# A modelled antibody Fv against a Bacteroidales transcriptional regulator

The target is a transcriptional regulator from Bacteroidales, possibly one domain of the full protein.

Target sequence: MKRLSNRQEQVMALIWEHGPLTVSRLIILIDGHLHFNTISTVVRELDRIGFLGHDNESRPFLYYPNITKDGYIKELIDSISYRFFNGDKEKLANFIRDIG

Starting antibody, heavy chain then light chain: VH: EVQLVESGPALVKPTQTLTLTCSFSGFSLSDSGIYISWIRQPPGKALEWLALIIIYNDKSYITYSSSLKTRLTISKDTSKSQVVLTMTNMDPVDTATYYCARTLGGSYEAPVGFDLWGRGTLVTVSS VL: QPVLTQPPSASGTPGQRVTISCSGSSSNSFGLFTSWYQQVPGTAPKLLIYGDSKRPSGVPDRFSGSKSATSASLAISGLQSEDEADYYCAARDANGNSDRVFGGGTKLTVL

The predicted pose of the binder on its target:
């Protein structure tokens, strides 16, 4: 499973929440003072690795998610289950209930 | 029941414009939207991806094959639950079975995981 | 142009394990999340493997997928006569054009 950085997850979360976005719109949503290259580098890497795609008929590029939020969360849960609960999702579910 | 059905002409003359329709039913509009591709296969040859349309909150977002981009237009008809592909200036080399296919929804993957395919429609380009 | 290269043919006898390779022309042309398709002649392709190694519901675990930086492999263990078909890999082109690319296909013969 591919684990995203905190900034990569933040970008994905915004796109899952708002739908497809440009780099400029992402900057505004995160912090309007961020350097363009800071966000554009993250977005281009997410595009390269397949988490995002772009509408190649628009300029500037409009980035859409190739991976669903629920699908990504499921992969994270599966990883936690495998690594810390011997692949037993019932143990993980009990753990979640107990800490709640 | 989840289905994709292609429709369009079986025969097109060279230089004409091909219009194909993909009708979809049985899937809900999820948080992730609907991801539909067109893929073709010339007789006895490999599969070739043509275009992707994403329908999200009643808007569409599009990616075309870089090699065929100038000849392709993909759009949606929301009222009919349809996706429409138009390909201009058809040539005998464009003879192929044309498929519409869905990328897996709700799963962790890139839009290359085509889990649901229509039966395909053969388009012959001949004078 | 990015190309996914597969051997044009492969063969095996019932019960054997067969591996079909899929390689890109460079490491950047072989994007994330490979997928594999089985196509019986005259029918639409059927998804066997997605996300490099995952099986959709209904695909037997004797089909397995793996991926390295430059190649992907489909393995079929316990080969059966009904596995005779064409097999295609697919991936996203990682060169910034967003193309989805299929391999040339491998015709598997069960002897």
């Amino acid at each position: 499973m591919k684990r995203l950085s905190n900034r990569q997850e933040q970008v994905m979360a915004l796109i899952w929440e708002h739908g497809p976005l440009t780099v400029s719109r992402l900057i505004i949503l995160i912090d309007g003072h961020l350097h363009f290259n800071t966000i554009s580098t993250v977005v281009r890497e997410l595009d390269r690795i397949g988490f995002l795609g772009h509408d190649n008929e628009s300029r500037p590029f409009l980035y859409y998610p190739n991976i669903t939020k629920d699908g990504y969360i499921k992969e994270l849960i599966d990883s936690i289950s495998y690594r810390f609960f011997n692949g037993d999702k019932e143990k993980l579910a009990n753990f979640i209930r107990d800490i709640g | 029941e989840v289905q994709l059905v292609e429709s369009g002409p079986a025969l097109v003359k060279p230089t004409q414009t091909l219009t194909l329709t993909c009708s979809f039913s049985g899937f809900s509009l999820s948080d992730s939207g609907i991801y539909i591709s067109w893929i073709r296969q010339p007789p006895g040859k490999a599969l070739e991806w043509l275009a992707l349309i994403i329908i999200y909150n009643d808007k569409s977002y599009i990616t075309y094959s870089s090699s065929l981009k100038t000849r392709l237009t993909i759009s949606k008809d929301t009222s009919k639950s349809q996706v429409v592909l138009t390909m201009t200036n058809m040539d005998p080399v464009d003879t192929a079975t044309y498929y519409c296919a869905r990328t897996l929804g709700g799963s962790y993957e890139a839009p290359v995981g085509f889990d649901l395919w229509g039966r395909g429609t053969l388009v012959t380009v001949s004078s | 142009q990015p190309v996914l290269t597969q051997p044009p043919s492969a063969s095996g006898t019932p019960g054997q394990r067969v591996t079909i390779s899929c390689s890109g022309s460079s490491s950047n042309s072989f994007g994330l999340f490979t997928s594999w398709y089985q196509q019986v002649p005259g029918t639409a392709p059927k998804l066997l493997i997605y996300g490099d190694s995952k099986r959709p519901s209904g695909v037997p675990d004797r089909f397995s997928g793996s991926k390295s930086a430059t190649s992907a492999s489909l393995a079929i263990s316990g080969l059966q006569s009904e596995d005779e078909a064409d097999y295609y890999c697919a991936a996203r082109d990682a060169n910034g054009n967003s193309d989805r690319v299929f391999g040339g296909g491998t015709k598997l013969t069960v002897l």

Residues are numbered sequentially along each chain. No laboratory measurements stand behind this account; the structures and the effects on binding are all computational predictions.

## The site and the starting interface

The modelled site combines target helix residues (D47, R48, I49, G71, K74, E75, D78), strand residues (L52 to D55, L62, Y64, P65) and loops around M1, P20, N56 and N66.

In the starting design, heavy-chain CDR-H2 and the framework after it covered P20, L62, Y64 and the D55 to E57 stretch. Heavy-chain CDR-H3 reached M1, F51 and the helix bearing G71 and E75. The light chain held the D47 end: R92 paired with D47, K54 with E75, and L32 and F33 packed against I49 and I67. This was the first working design.

## Heavy-chain CDR-H1 and CDR-H2

The first step combined heavy-chain Y35V in CDR-H1 + light-chain G96T in CDR-L3. It scored below the working design in the prediction. The Y35 side chain had hydrogen-bonded to the backbone of target P65 and packed on that proline, while G96 only brushed H54. Neither new residue was placed reliably. Valine cannot hydrogen-bond through its side chain, which may have contributed, but the two mutations were not separated.

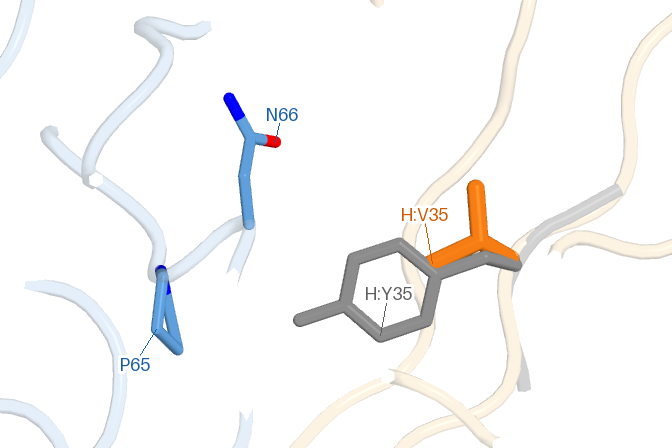
Heavy-chain Y35V near target P65 and N66, with the old side chain in gray, the new one in orange and target residues in blue. Dashes in these pictures mark polar contacts in a single prediction; the text follows the consensus of the predictions, so the two can differ.

The next step was heavy-chain I36L, also in CDR-H1. The model rated it about level with the working design, which stayed unchanged. Neither side chain had a steady target contact, and the swap is between two greasy residues of equal size, so a small effect is unsurprising. Two contacts elsewhere, S32 on T68 and Y56 with the backbone of W16, were no longer seen.

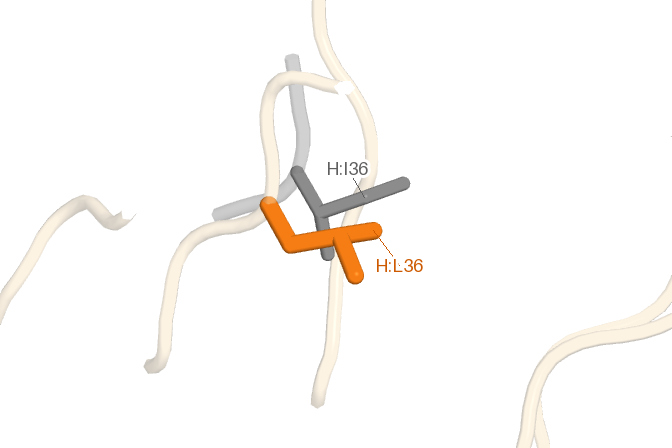
Heavy-chain I36L, with no target residue close enough to be drawn.

Heavy-chain Y61H followed, in CDR-H2. It was expected to hurt binding, and Y61 was kept. The tyrosine had packed on target P20 and L62; the histidine had no dependable placement. A smaller, more polar ring is probably a poorer partner for this greasy pair.

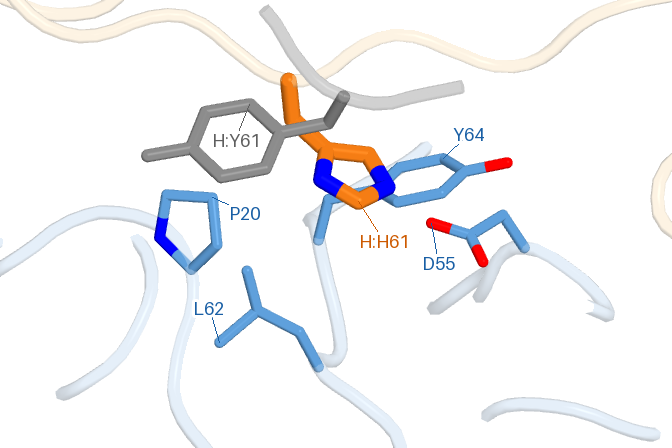
Heavy-chain Y61H near target P20, D55, L62 and Y64.

## Light-chain CDR-L1 and the neighboring loops

Light-chain L32F + F33L exchanged two adjacent CDR-L1 side chains. The pair came out behind in the prediction and was dropped. Before, L32 packed on target I49 and F33 on I67; afterward neither residue could be placed with confidence. The overall greasiness was unchanged, so the order of the two shapes may matter, though the contacts cannot confirm it.

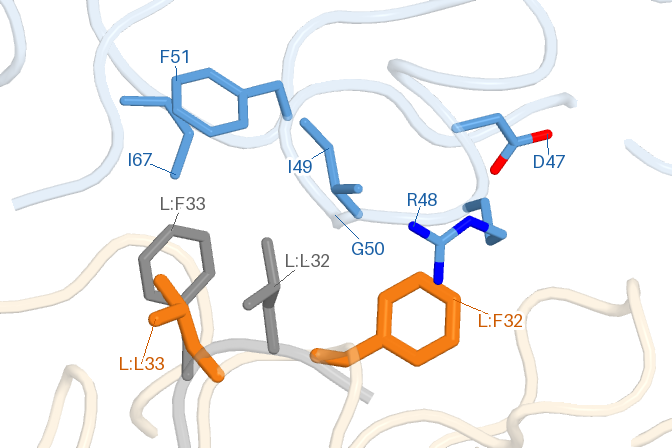
Light-chain L32F and F33L near target D47, R48, I49, G50, F51 and I67.

Heavy-chain G105L placed a larger side chain in CDR-H3. By the model it was more likely to bind, and L105 joined the working design. Neither glycine nor leucine showed a steady target contact, so the gain cannot be credited to direct packing. Contacts did appear elsewhere: heavy-chain Y61 on D55, heavy-chain K69 on N56, and a hydrogen bond from light-chain S98 to D47.

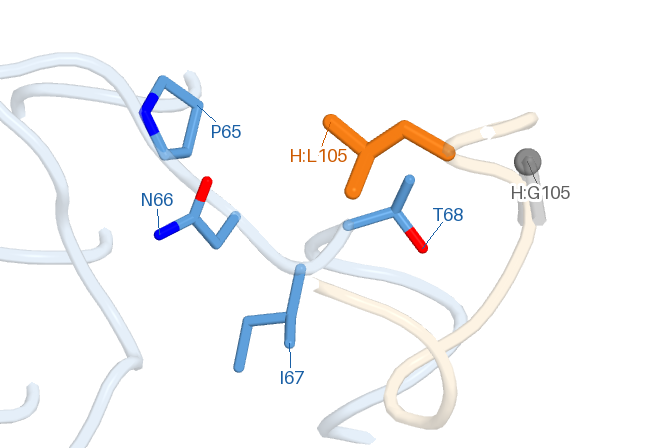
Heavy-chain G105L near target P65, N66, I67 and T68.

Light-chain G96L returned to the CDR-L3 glycine, this time alone. It scored below the working design, so G96 remained. Glycine had only grazed target H54, and leucine found no steady contact. Heavy-chain K69 lost its packing on N56, and light-chain S98 its hydrogen bond to the backbone of H54. The added bulk may have disturbed the loop.

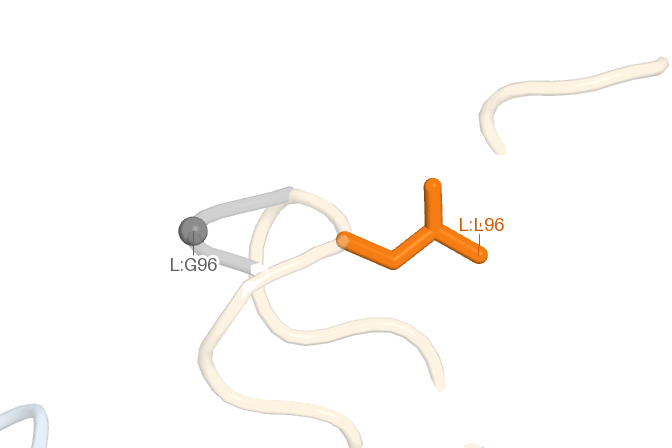
Light-chain G96L, with no target residue close enough to be drawn.

Heavy-chain Y61F + L105I + light-chain N97Y came next. Together they were less likely to bind, by the model, and none was carried forward. F61 kept P20 and L62 but lost D55, which could reflect the missing hydroxyl. I105 now packed on T68, and the backbone of Y97 hydrogen-bonded to N56. Those additions did not offset whatever was lost, and no single mutation can be blamed.

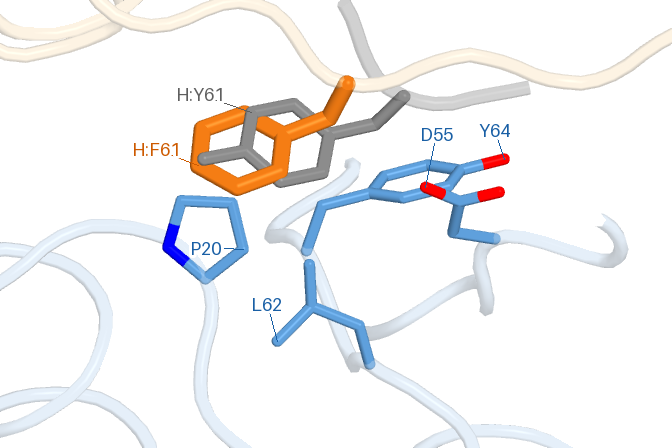
Heavy-chain Y61F near target P20, D55, L62 and Y64.

Heavy-chain Y108F + light-chain N97S touched CDR-H3 and CDR-L3. The combination was expected to hurt, and both original residues stayed. Y108 had packed on target G71, whereas F108 had no steady contact. N97 had only grazed H54 and N56, and S97 reached neither. Two hydrogen bonds from light-chain S98, to D47 and to the backbone of H54, also vanished. The contributions remain entangled.

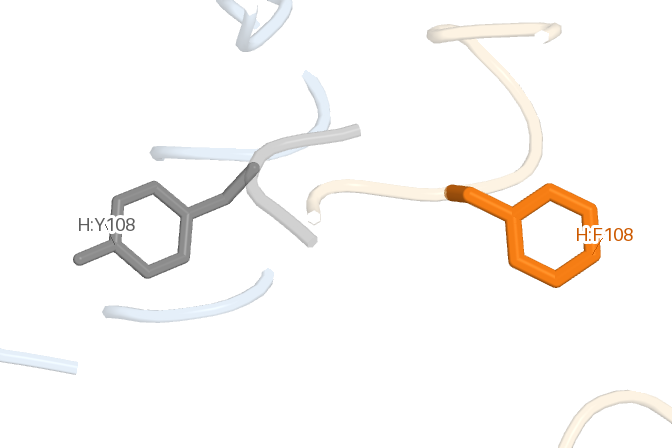
Heavy-chain Y108F, with no target residue close enough to be drawn.

## Heavy-chain CDR-H2 beside CDR-H3

Heavy-chain Y56W + L105I paired a CDR-H2 mutation with one in CDR-H3. This step came out ahead in the prediction, and both entered the working design. Y56 had packed on target G19 and P20; W56 kept both and added P65. I105 packed on N66, I67 and T68, where L105 had shown no steady contact. A broader aromatic surface suits a proline-lined patch, but the gain belongs to the pair.

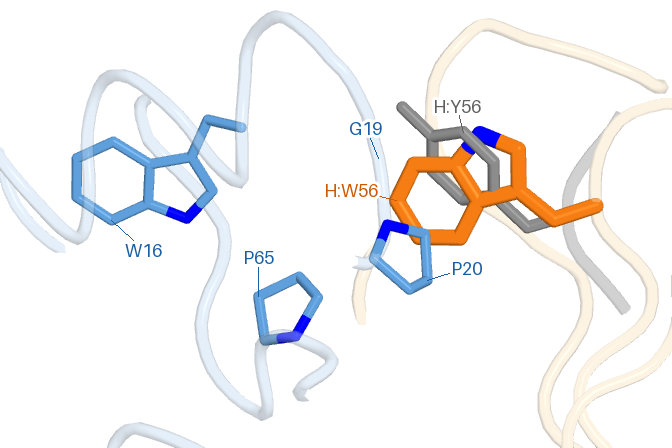
Heavy-chain Y56W near target W16, G19, P20 and P65.

Heavy-chain Y35Q + I55V + I105L spanned all three heavy-chain CDRs but one framework-free cluster, with L105 restored. The model favored the trio, which became the working design. Y35 had hydrogen-bonded to the backbone of P65; Q35 hydrogen-bonded to N66 instead, a plausible match of two polar amides. Position 55 had no steady contact either way, and L105 packed on N66 alone. Light-chain F33 gained M1 and S98 packed on H54, while heavy-chain L52 lost Y64. Which mutation mattered most is unresolved.

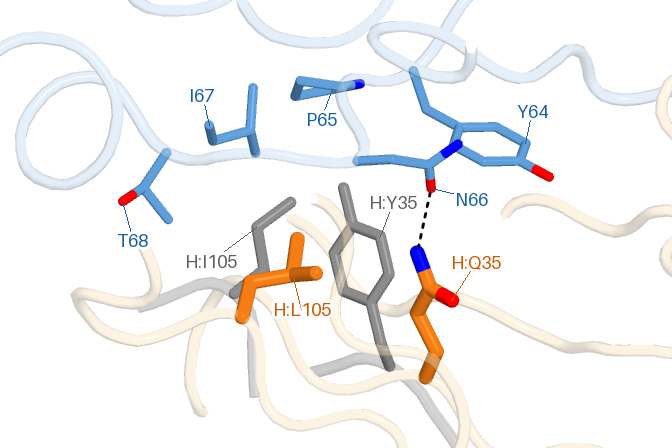
Heavy-chain I105L and Y35Q near target Y64, P65, N66, I67 and T68.

Heavy-chain Q35E + G106I was tried on that background. It scored far below the working design, and Q35 and G106 were kept. E35 only grazed N66, without the hydrogen bond that Q35 had made, and residue 106 merely brushed T68 before and after. Replacing a neutral amide with a negative charge may be costly here, although G106I could share the blame.

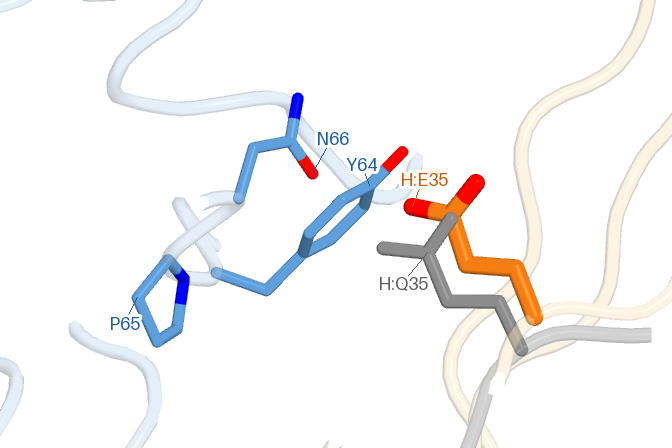
Heavy-chain Q35E near target Y64, P65 and N66.

Heavy-chain E109V changed a charged CDR-H3 residue. It was less likely to bind, by the model, and E109 stayed. The glutamate had formed a salt bridge with target K74, despite lying near the like-charged D78; valine only grazed N66 and I67. New packing by heavy-chain Y108 and P111 and light-chain L32 did not make up the difference. Losing the charge pairing is the likeliest reason.

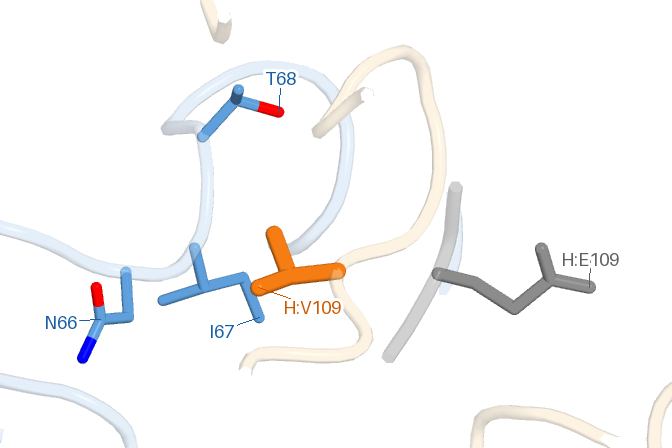
Heavy-chain E109V near target N66, I67 and T68.

## Light-chain loops and the center of CDR-H3

Light-chain R92G removed a long, charged CDR-L3 side chain. The prediction put it behind the working design, and R92 was retained. The arginine had formed a salt bridge with target D47, hydrogen-bonded to the backbone of D47 and L52, and packed on G50. Glycine held none of these, a loss that plausibly accounts for the result.

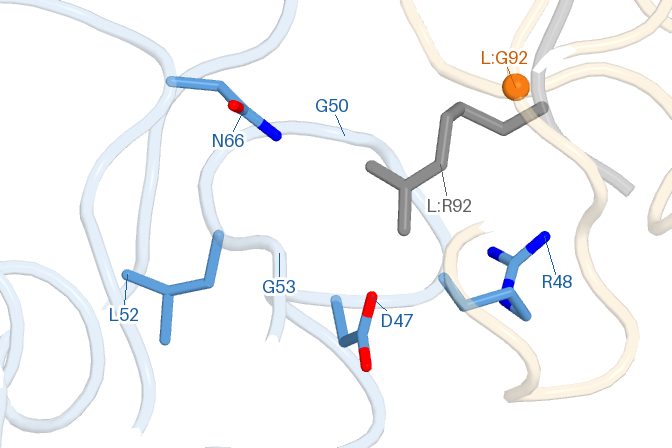
Light-chain R92G near target D47, R48, G50, L52, G53 and N66.

Heavy-chain P111G + light-chain G31K + R100S altered three loops. The set was expected to hurt binding badly, and none was adopted. R100 had hydrogen-bonded to target Y64 and N66, and the shorter S100 reached neither. P111 and G31 had only light contacts, and their replacements had no steady ones. Losing the arginine's reach is a reasonable suspect, not an isolated cause.

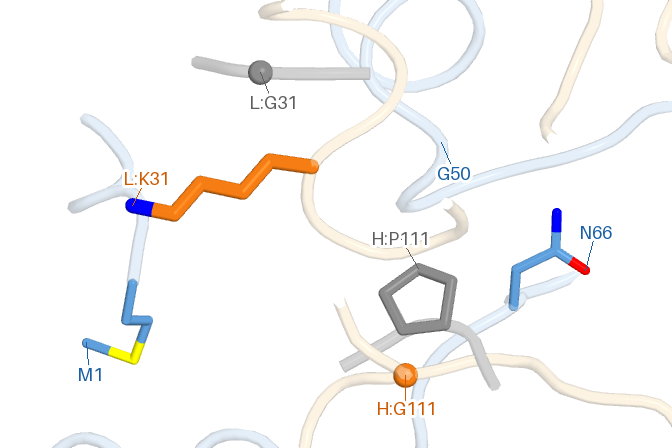
Light-chain G31K and heavy-chain P111G near target M1, G50 and N66.

Heavy-chain L105F + S107R + light-chain S98D followed. By the model this trio was much less likely to bind, and it was set aside. F105 packed on more of the target than L105 had, adding P65, I67 and T68, so contact there was not the shortfall. D98 kept H54 but lost the hydrogen bond to D47 and sat near its like charge, a probable penalty. R107 found no steady contact, and light-chain K54 lost its salt bridge with E75.

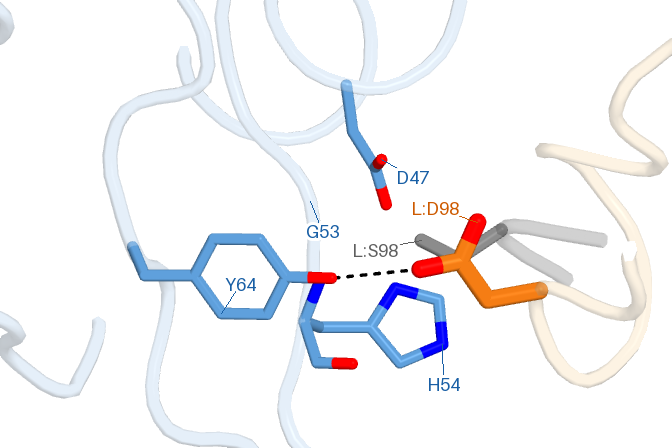
Light-chain S98D near target D47, G53, H54 and Y64.

Heavy-chain Y61I + Y108N replaced two tyrosines. The pair fell far behind in the prediction, and both tyrosines stayed. I61 kept P20, D55 and L62 and even added Y64, while residue 108 made only light contacts either way. Nearby, the I62 backbone hydrogen bond to D55 and the T63 hydrogen bond to Y64 disappeared. The contacts at the mutated positions do not explain so large a drop.

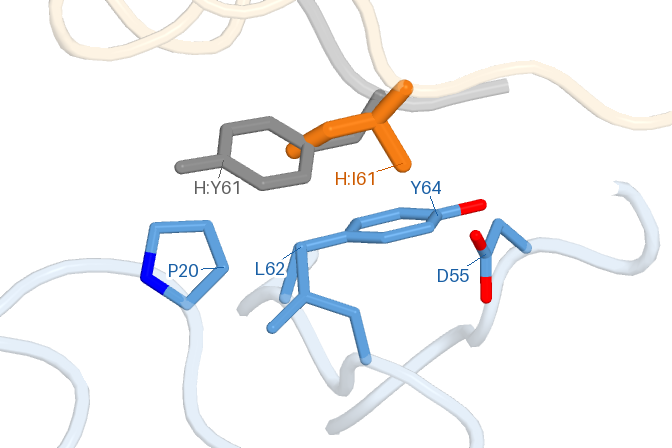
Heavy-chain Y61I near target P20, D55, L62 and Y64.

## The final complex

The overall best was the design carrying heavy-chain Y35Q, I55V, Y56W and G105L, with the light chain unchanged. It was predicted to bind far better than the start, with moderate confidence in its modelled interface.

Final antibody, heavy chain then light chain: VH: EVQLVESGPALVKPTQTLTLTCSFSGFSLSDSGIQISWIRQPPGKALEWLALIIVWNDKSYITYSSSLKTRLTISKDTSKSQVVLTMTNMDPVDTATYYCARTLLGSYEAPVGFDLWGRGTLVTVSS VL: QPVLTQPPSASGTPGQRVTISCSGSSSNSFGLFTSWYQQVPGTAPKLLIYGDSKRPSGVPDRFSGSKSATSASLAISGLQSEDEADYYCAARDANGNSDRVFGGGTKLTVL

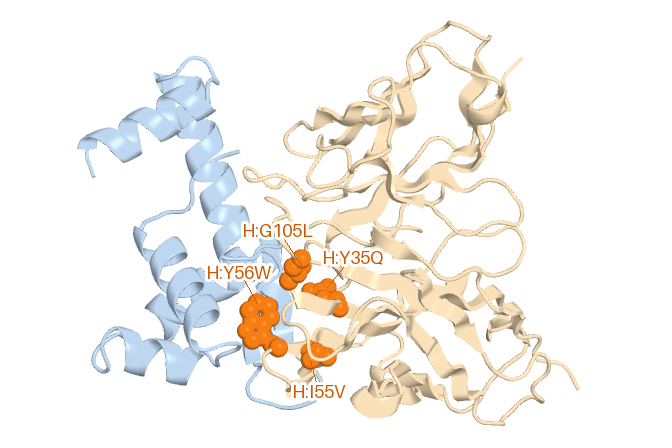
The whole final complex, with the target in pale blue, the binder in pale orange and the side chains that differ from the start as orange spheres.

## What this target wants from a binder

The predictions favor a broad aromatic surface over target P20, L62 and P65. Heavy-chain Y61 outlasted histidine alone, and phenylalanine and isoleucine in combinations; W56 arrived in a favorable pair. At heavy-chain 35, a neutral polar glutamine facing N66 is favored over glutamate, though each came with other mutations.

Charge should be matched. Light-chain R92 opposite D47 and heavy-chain E109 opposite K74 have the clearest support, since each was replaced alone. Light-chain R100, reaching Y64 and N66, and a small neutral S98 near D47 also look worth keeping, with less certainty. An added negative charge beside D47 is best avoided.

At heavy-chain 105, leucine is favored over glycine, but isoleucine gave mixed results in combinations, and extra contacts from phenylalanine brought no predicted benefit. Light-chain G96 is better left small. The original order of L32 and F33 is favored too. More contact alone is a poor guide: what the predictions reward is suitable chemistry in a loop arrangement that stays intact.